# Side-chain requirements of a minibinder against bacterial transketolase

The starting design was a 71-residue minibinder that lay with its first and third helices against a largely helical face of a bacterial transketolase sequence, possibly a single domain of the enzyme. All structures and binding effects described here were computed, and should be read as plausible estimates rather than measurements.

Target sequence: MESIARGSYILRDCEGTPELIIISSGSEIELAVYAAAQLGEEGKRVRVVSMPCTERFEKQDAVWRESVLPAAVRKRLVIEASIEGFWRGYAGLDGNVIGMSSFGESAPAAVLFGHFGFTRENALSTARGLLEN

Starting design: SLHNMSPEEARRLAAFKERDKANGREQFRALGVSEEEVERQARAIDAAESRDEAMEVLLQQVRFRRDFAAR

The two are predicted to dock like this:
């Protein structure tokens, strides 16, 4: 698995240059794919990138990193159940992050996901908002 | 079901399926999944009888690829 050994890979792509890249890992990846598939049906070009290991991804050469996260695609949505500020660098200035606030939570995972908006509806709405700007 | 769809709904479902199959083939092959498994997964998308069912098959295949990639 050469792509996974590099810390990230394109899990679902579109034809041509993406208008939006949705980045996620773990169980949140289904939210990214749901949004991308719905938007693709509406004619939008959306790429989903799975990023299980940011450290390994950052160690790759620039050609590899550009192939996964091309700089020209400024609209990026990160969906990750972790502290929101950490992922801001991957979303960039024109993107957004669906993540947890700076407060630690001890509630069950389903309650935390609802609290932080890890839902198909929010993923789609947030992604659509980025495409409209 | 398919035989209760308008022509436009059927066309959109078929386009959804073709896009998902093309994406799926590409991504399964990139992960080194056998051609037999690639075609099995494509047939699962074709078997869906509604857009909602096709979406759930897609999400199932995404979970499969994620789990396969994590090994």
């Amino acid at each position: 698995m050469e792509s996974i050994a590099r810390g990230s890979y394109i899990l679902r792509d579109c034809e041509g240059t993406p208008e939006l890249i949705i980045i996620s890992s773990g169980s949140e990846i289904e939210l990214a794919v749901y949004a991308a598939a719905q938007l693709g049906e509406e004619g939008k070009r959306v790429r989903v990138v799975s990023m299980p290991c940011t450290e390994r991804f950052e160690k790759q050469d620039a050609v590899w990193r550009e192939s996964v996260l091309p700089a020209a695609v400024r609209k990026r949505l990160v969906i990750e159940a972790s502290i929101e500020g950490f992922w801001r660098g991957y979303a960039g200035l024109d993107g957004n992050v669906i993540g947890m606030s700076s407060f630690g939570e001890s509630a069950p995972a389903a309650v935390l996901f609802g609290h932080f908006g890890f839902t198909r509806e929010n993923a789609l709405s947030t992604a659509r908002g980025l495409l409209e700007n | 079901s398919l035989h209760n769809m308008s022509p436009e709904e059927a066309r959109r479902l078929a386009a959804f399926k073709e896009r998902d199959k093309a994406n799926g083939r590409e991504q399964f092959r990139a992960l080194g999944v056998s051609e037999e498994e690639v075609e099995r997964q494509a047939r699962a998308i074709d078997a869906a009888e509604s857009r909602d069912e096709a979406m759930e098959v897609l999400l199932q295949q995404v979970r499969f690829r994620r789990d396969f990639a994590a090994r």

From binder helix 3, Met55, Leu58, Leu59 and Val62 covered a nonpolar patch formed by target Leu11, Val33, Tyr34 and Ala37. Around them, binder Arg51, Glu56 and Arg63 made salt bridges with target Glu41, Arg120 and Glu30, respectively. From helix 1, Phe16 rested on target Ala37 and Glu41, while Asp20, Asn23 and Gln27 met the target stretch from Leu11 to Asp13. Each variant was built on, and compared with, the best design so far, termed the incumbent.

## 1. A30R

The predicted effect of A30R on binding, judged against the starting design, was an improvement. Ala30, in binder helix 1, had made no steady contact, whereas the longer arginine reached target Ser3 and formed a hydrogen bond. This added polar contact may explain the gain, and the substitution was carried forward.

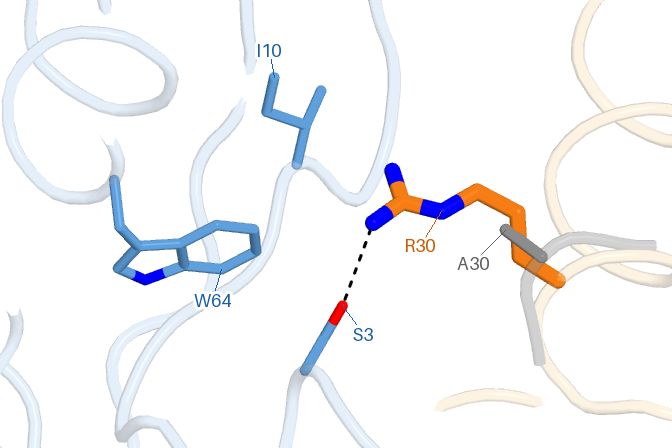
A30R with target Ser3, Ile10 and Trp64, showing, as in all close-ups, the old side chain in gray, the new one in orange and target residues in blue. Here and below, any dashes link polar atoms that lie close in one sampled model; the description keeps to bonds found in a majority of the models.

## 2. Q27Y

According to the prediction, Q27Y made the binder much worse at holding the target. Gln27 of helix 1 had lain against target Leu11, but with tyrosine no reliable complex emerged. A rigid aromatic ring may have been too bulky beside this target strand.

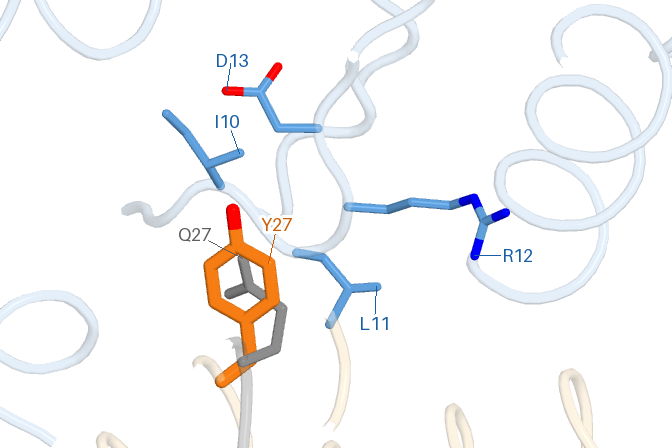
Q27Y beside target Ile10, Leu11, Arg12 and Asp13.

## 3. R51P

R51P, in binder helix 3, strongly disfavored predicted binding. Arg51 had supplied a hydrogen bond to target Gln38 and a salt bridge to Glu41, and the variant could not be placed with confidence. Proline can provide neither interaction and may also have disturbed the helix.

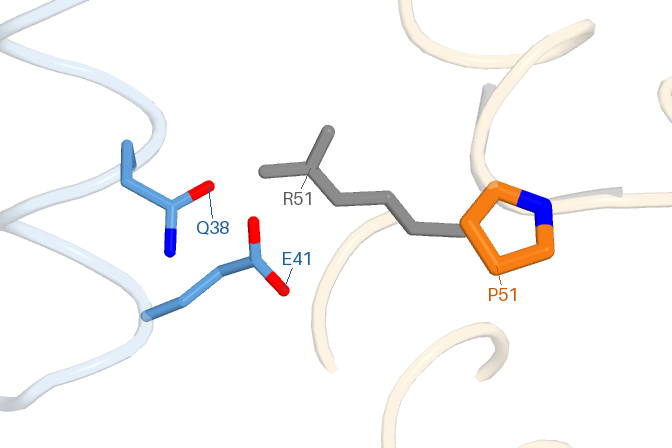
R51P overlaid on the incumbent's pose, with target Gln38 and Glu41.

## 4. R51K

For the binder carrying R51K, modelled association was heavily disfavored relative to the incumbent. Although lysine retained the positive charge, no dependable binding geometry was found. Charge alone was evidently insufficient, perhaps because a flexible amine could not reproduce the planar hydrogen bonding of arginine toward target Gln38 and Glu41.

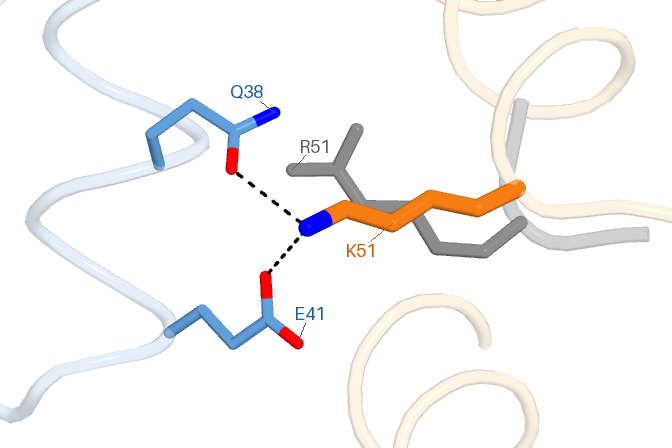
R51K near target Gln38 and Glu41.

## 5. Q27N

Q27N sharply weakened predicted binding, leaving the binder's position uncertain. Asparagine keeps the amide of glutamine but is one methylene shorter, and may have fallen short of target Leu11. Together with the tyrosine result, this suggested a need for both reach and a slender shape.

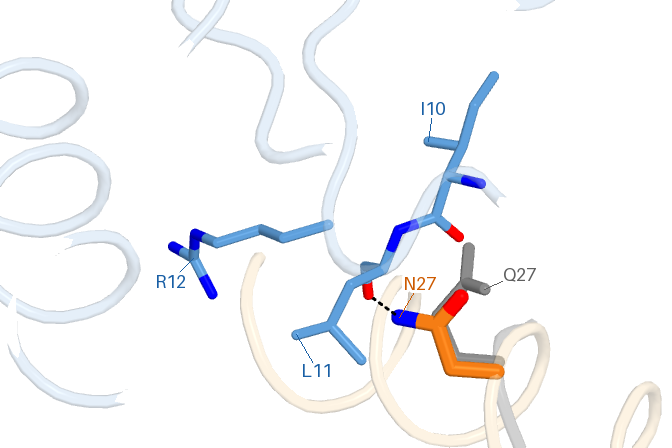
Q27N alongside target Ile10, Leu11 and Arg12.

## 6. L59Y

In terms of computed binding, L59Y was a large step backward. Leu59 of helix 3 had nestled among target Glu30, Val33 and Tyr34, and its replacement yielded no convincing complex. The site probably lacked room for a longer, flat side chain with a polar tip.

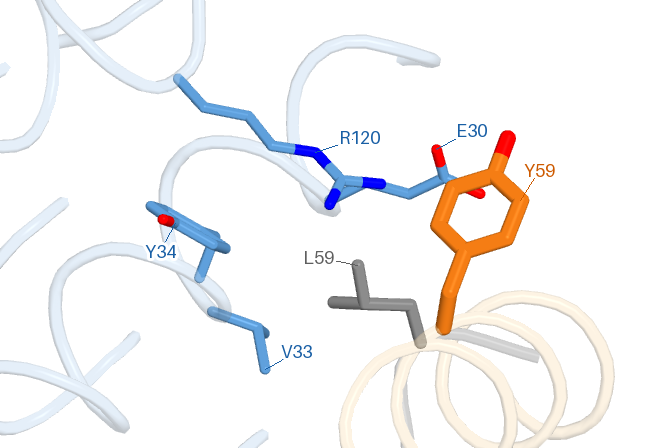
L59Y overlaid on the incumbent's pose, with target Glu30, Val33, Tyr34 and Arg120.

## 7. E56W

The expected effect of E56W on binding was a severe reduction. Glu56 of helix 3 had paired with target Arg120, whereas the tryptophan variant had no well-defined placement. The substitution both removed a complementary charge and added bulk, and either could have been responsible.

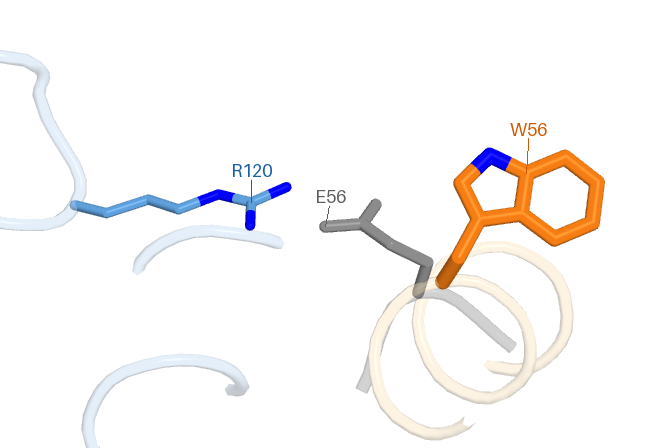
E56W overlaid on the incumbent's pose, with target Arg120.

## 8. V62T

V62T was predicted to make the binder far worse at holding the target, and no trustworthy arrangement was obtained. Val62 of helix 3 had sat against target Leu11 and Val33. Threonine has nearly the same shape, so the likely cost lay in putting a hydroxyl against these nonpolar side chains.

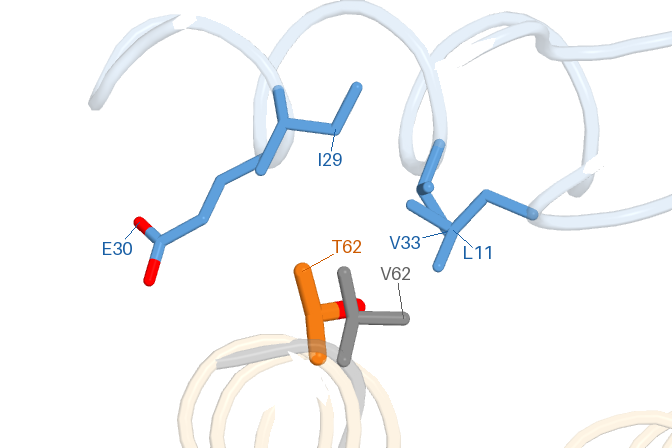
V62T overlaid on the incumbent's pose, with target Leu11, Ile29, Glu30 and Val33.

## 9. R19S

R19S, in helix 1, had a neutral influence on modelled binding. In the incumbent, binder Arg19 had only grazed target Arg12, Gly40 and Glu41, and serine kept just a faint contact with Arg12. Meanwhile, binder Arg30 gained a hydrogen bond to the backbone of target Ile10. The long side chain at position 19 appeared dispensable, but the incumbent was retained.

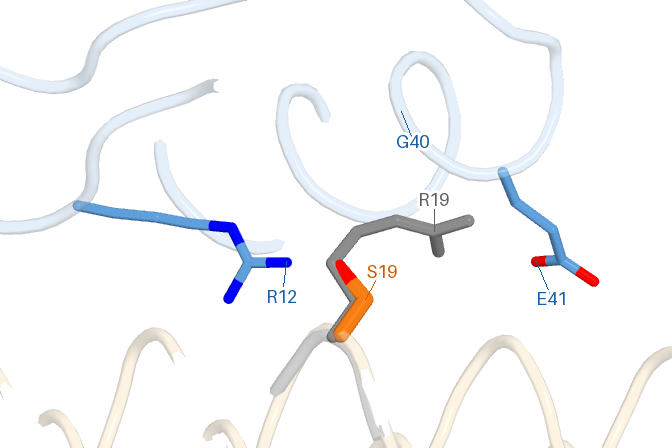
R19S near target Arg12, Gly40 and Glu41.

## 10. E56Y

With E56Y, predicted association was strongly disfavored. Tyrosine, though smaller than tryptophan and equipped with a hydroxyl, likewise gave no reliable complex. It apparently could not stand in for the carboxylate that had engaged target Arg120.

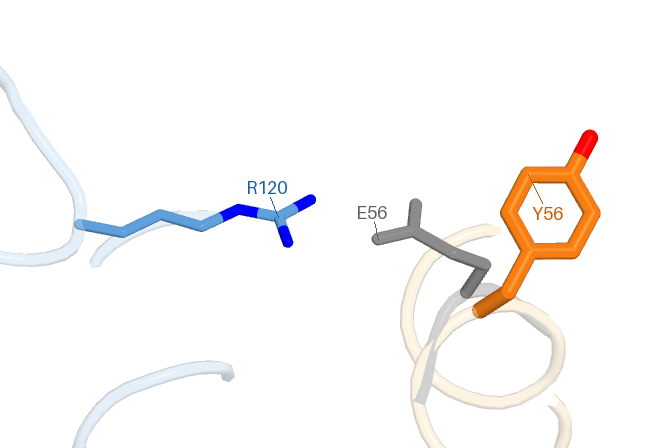
E56Y facing target Arg120.

## 11. E56Q

E56Q greatly weakened computed binding, again leaving the placement unresolved. Glutamine closely matches glutamate in size but is uncharged. Loss of the salt bridge to target Arg120 was therefore the simplest explanation for all three results at this position.

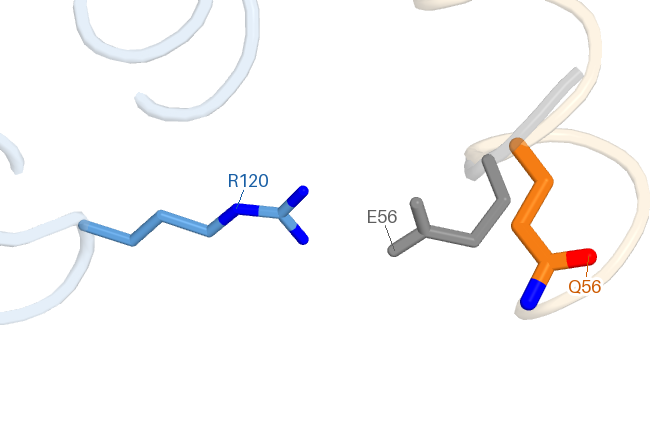
E56Q beside target Arg120.

## 12. V62W

For predicted binding, V62W was a major setback. The compact contact of valine with target Leu11 and Val33 gave way to a model with no settled binding mode. Tryptophan is largely hydrophobic, but its indole probably could not fit between the binder helix and the target.

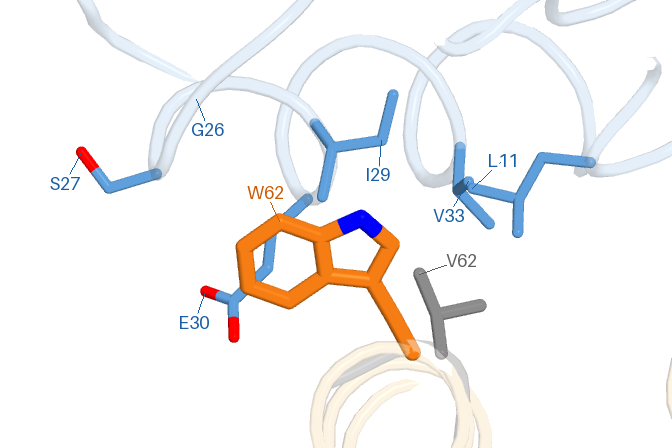
V62W overlaid on the incumbent's pose, with target residues including Leu11, Ile29, Glu30 and Val33.

## 13. F28M

The predicted effect of F28M on binding was a large improvement. Neither phenylalanine nor methionine at this helix 1 position touched the target steadily. The new contacts arose in helix 3, where binder Arg65 lay against target Leu11 and hydrogen-bonded to its backbone, and binder Arg66 met target Gly26. The more flexible methionine may have altered the binder's internal packing and let its helices settle differently. This variant became the incumbent.

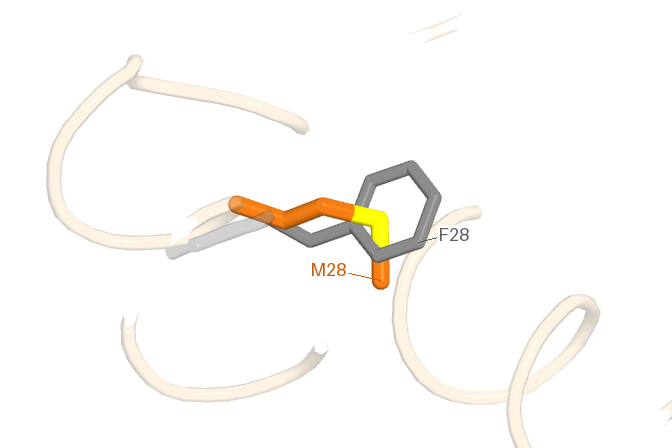
F28M, with no target residue near enough to be drawn.

## 14. V62A

According to the prediction, V62A left the binder about as good at holding the target. In the new incumbent, Val62 rested on target Val33, and alanine preserved that contact. The salt bridge from binder Arg12 to target Glu41 and the contact of binder Arg66 with target Gly26 were lost without evident cost. Position 62 thus seemed to accept a smaller nonpolar residue, although threonine and tryptophan had been tested before F28M. Valine was kept.

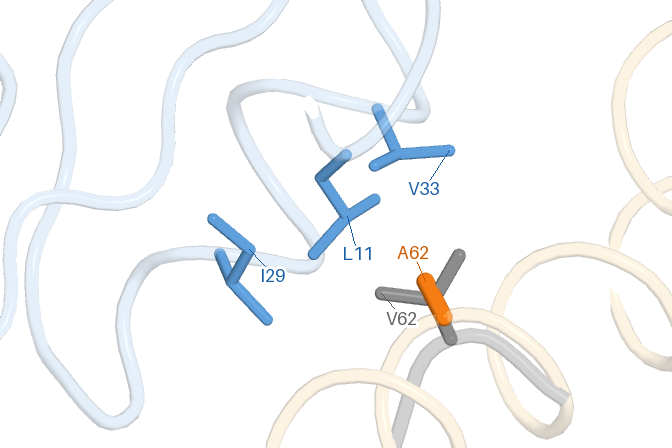
V62A with target Leu11, Ile29 and Val33.

## 15. G32A

G32A, in the binder loop after helix 1, markedly disfavored modelled binding. Gly32 had no steady target contact, yet the alanine variant could not be reliably positioned. Interface contacts did not explain this, but glycine permits backbone angles that other residues resist, and the turn may have depended on them.

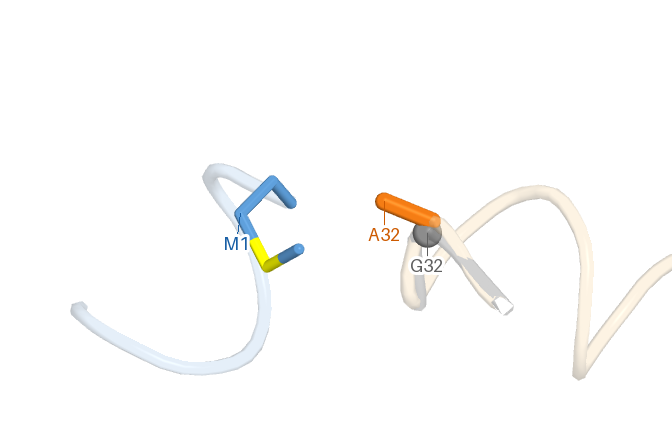
G32A overlaid on the incumbent's pose, with target Met1.

## 16. G32R

For the binder carrying G32R, predicted association was disfavored, though less severely than with alanine. Arg32 also made no lasting target contact. Elsewhere, binder Leu58 came to rest on target Arg12, and binder Arg65 approached the same residue, bringing like charges together. An altered turn may have shifted the helices, although why the larger residue was better tolerated remained unclear.

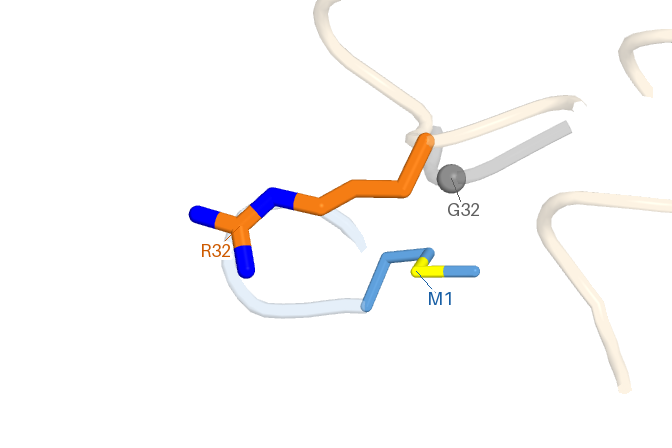
G32R near target Met1.

## 17. R51H

R51H had essentially no effect on computed binding. Histidine gave up the salt bridge and the bond to target Gln38, but leaned on Glu41 and hydrogen-bonded to it. Binder Met55 gained contact with target Gln38, while binder Arg66 left target Gly26. Since lysine and proline had fared poorly, albeit before F28M, a planar hydrogen-bond donor may have mattered more than charge. Arginine stayed in place.

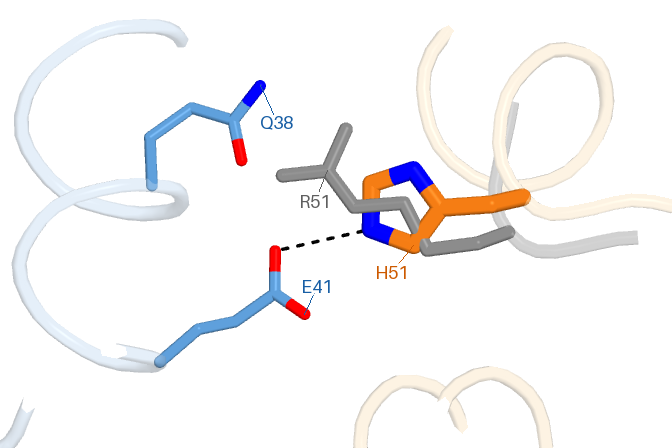
R51H beside target Gln38 and Glu41.

## 18. M55I

In terms of expected binding, M55I was a long step backward. Met55 of helix 3 had stretched across target Tyr34 and Ala37, whereas isoleucine produced no credible complex. Both are hydrophobic, so the shorter, β-branched shape probably suited this surface less well than a flexible chain.

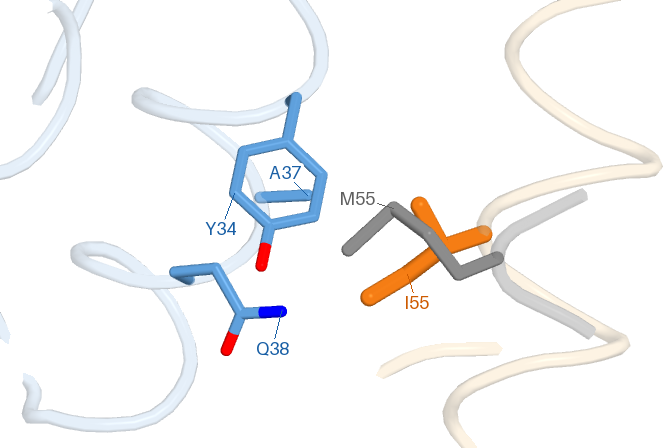
M55I overlaid on the incumbent's pose, with target Tyr34, Ala37 and Gln38.

## 19. R65M

The predicted effect of R65M on binding was an improvement. Arg65 of helix 3 had lain on target Leu11 and bonded to its backbone, whereas methionine only brushed Tyr9 and Leu11. Binder Arg66 also lost contact with target Gly26. The contacts therefore did not account for the gain, although removing a positive charge from the vicinity of target Arg12 may have helped. The substitution was retained.

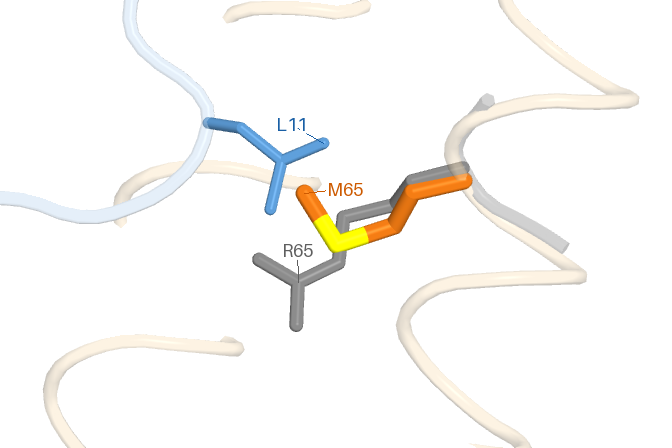
R65M next to target Leu11.

## The final design and what the target favors

The best design overall was F28M/A30R/R65M, which had a confidently modelled interface and was predicted to bind far better than the starting design.

Final design: SLHNMSPEEARRLAAFKERDKANGREQMRRLGVSEEEVERQARAIDAAESRDEAMEVLLQQVRFMRDFAAR

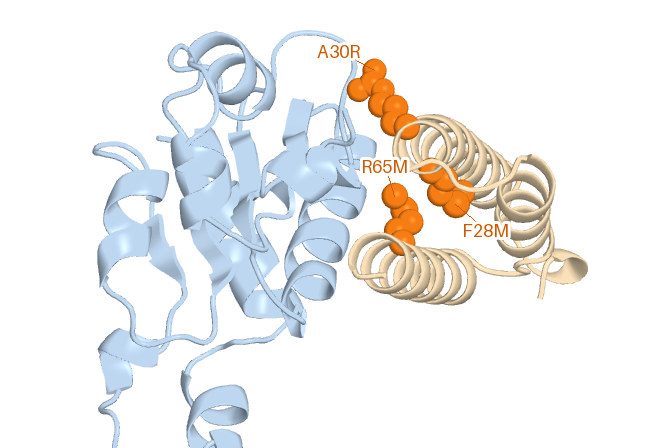
The final complex, with the target in pale blue, the binder in pale orange and the side chains that differ from the start as orange spheres.

The predictions favored a closely fitted nonpolar core on target Leu11, Val33, Tyr34 and Ala37, with flexible methionine at binder position 55, leucine at 59 and a small nonpolar residue at 62. Around this core, they favored a negative charge at 56 for target Arg120, arginine or histidine at 51 for target Glu41, and glutamine at 27 against target Leu11. Binder Phe16, Asp20, Asn23, Leu58 and Arg63 also remained in the interface but were never varied.

Outside the main contacts, the models preferred methionine at 28 and 65, glycine at 32 and arginine at 30, although the Arg30 bond to target Ser3 did not persist in the final complex. They argued against aromatic bulk at 27, 56, 59 and 62, and against lysine or proline at 51. Even the conservative substitutions Q27N, M55I, E56Q and V62T were strongly disfavored, suggesting that this surface discriminated finely by length, branching, charge and polarity.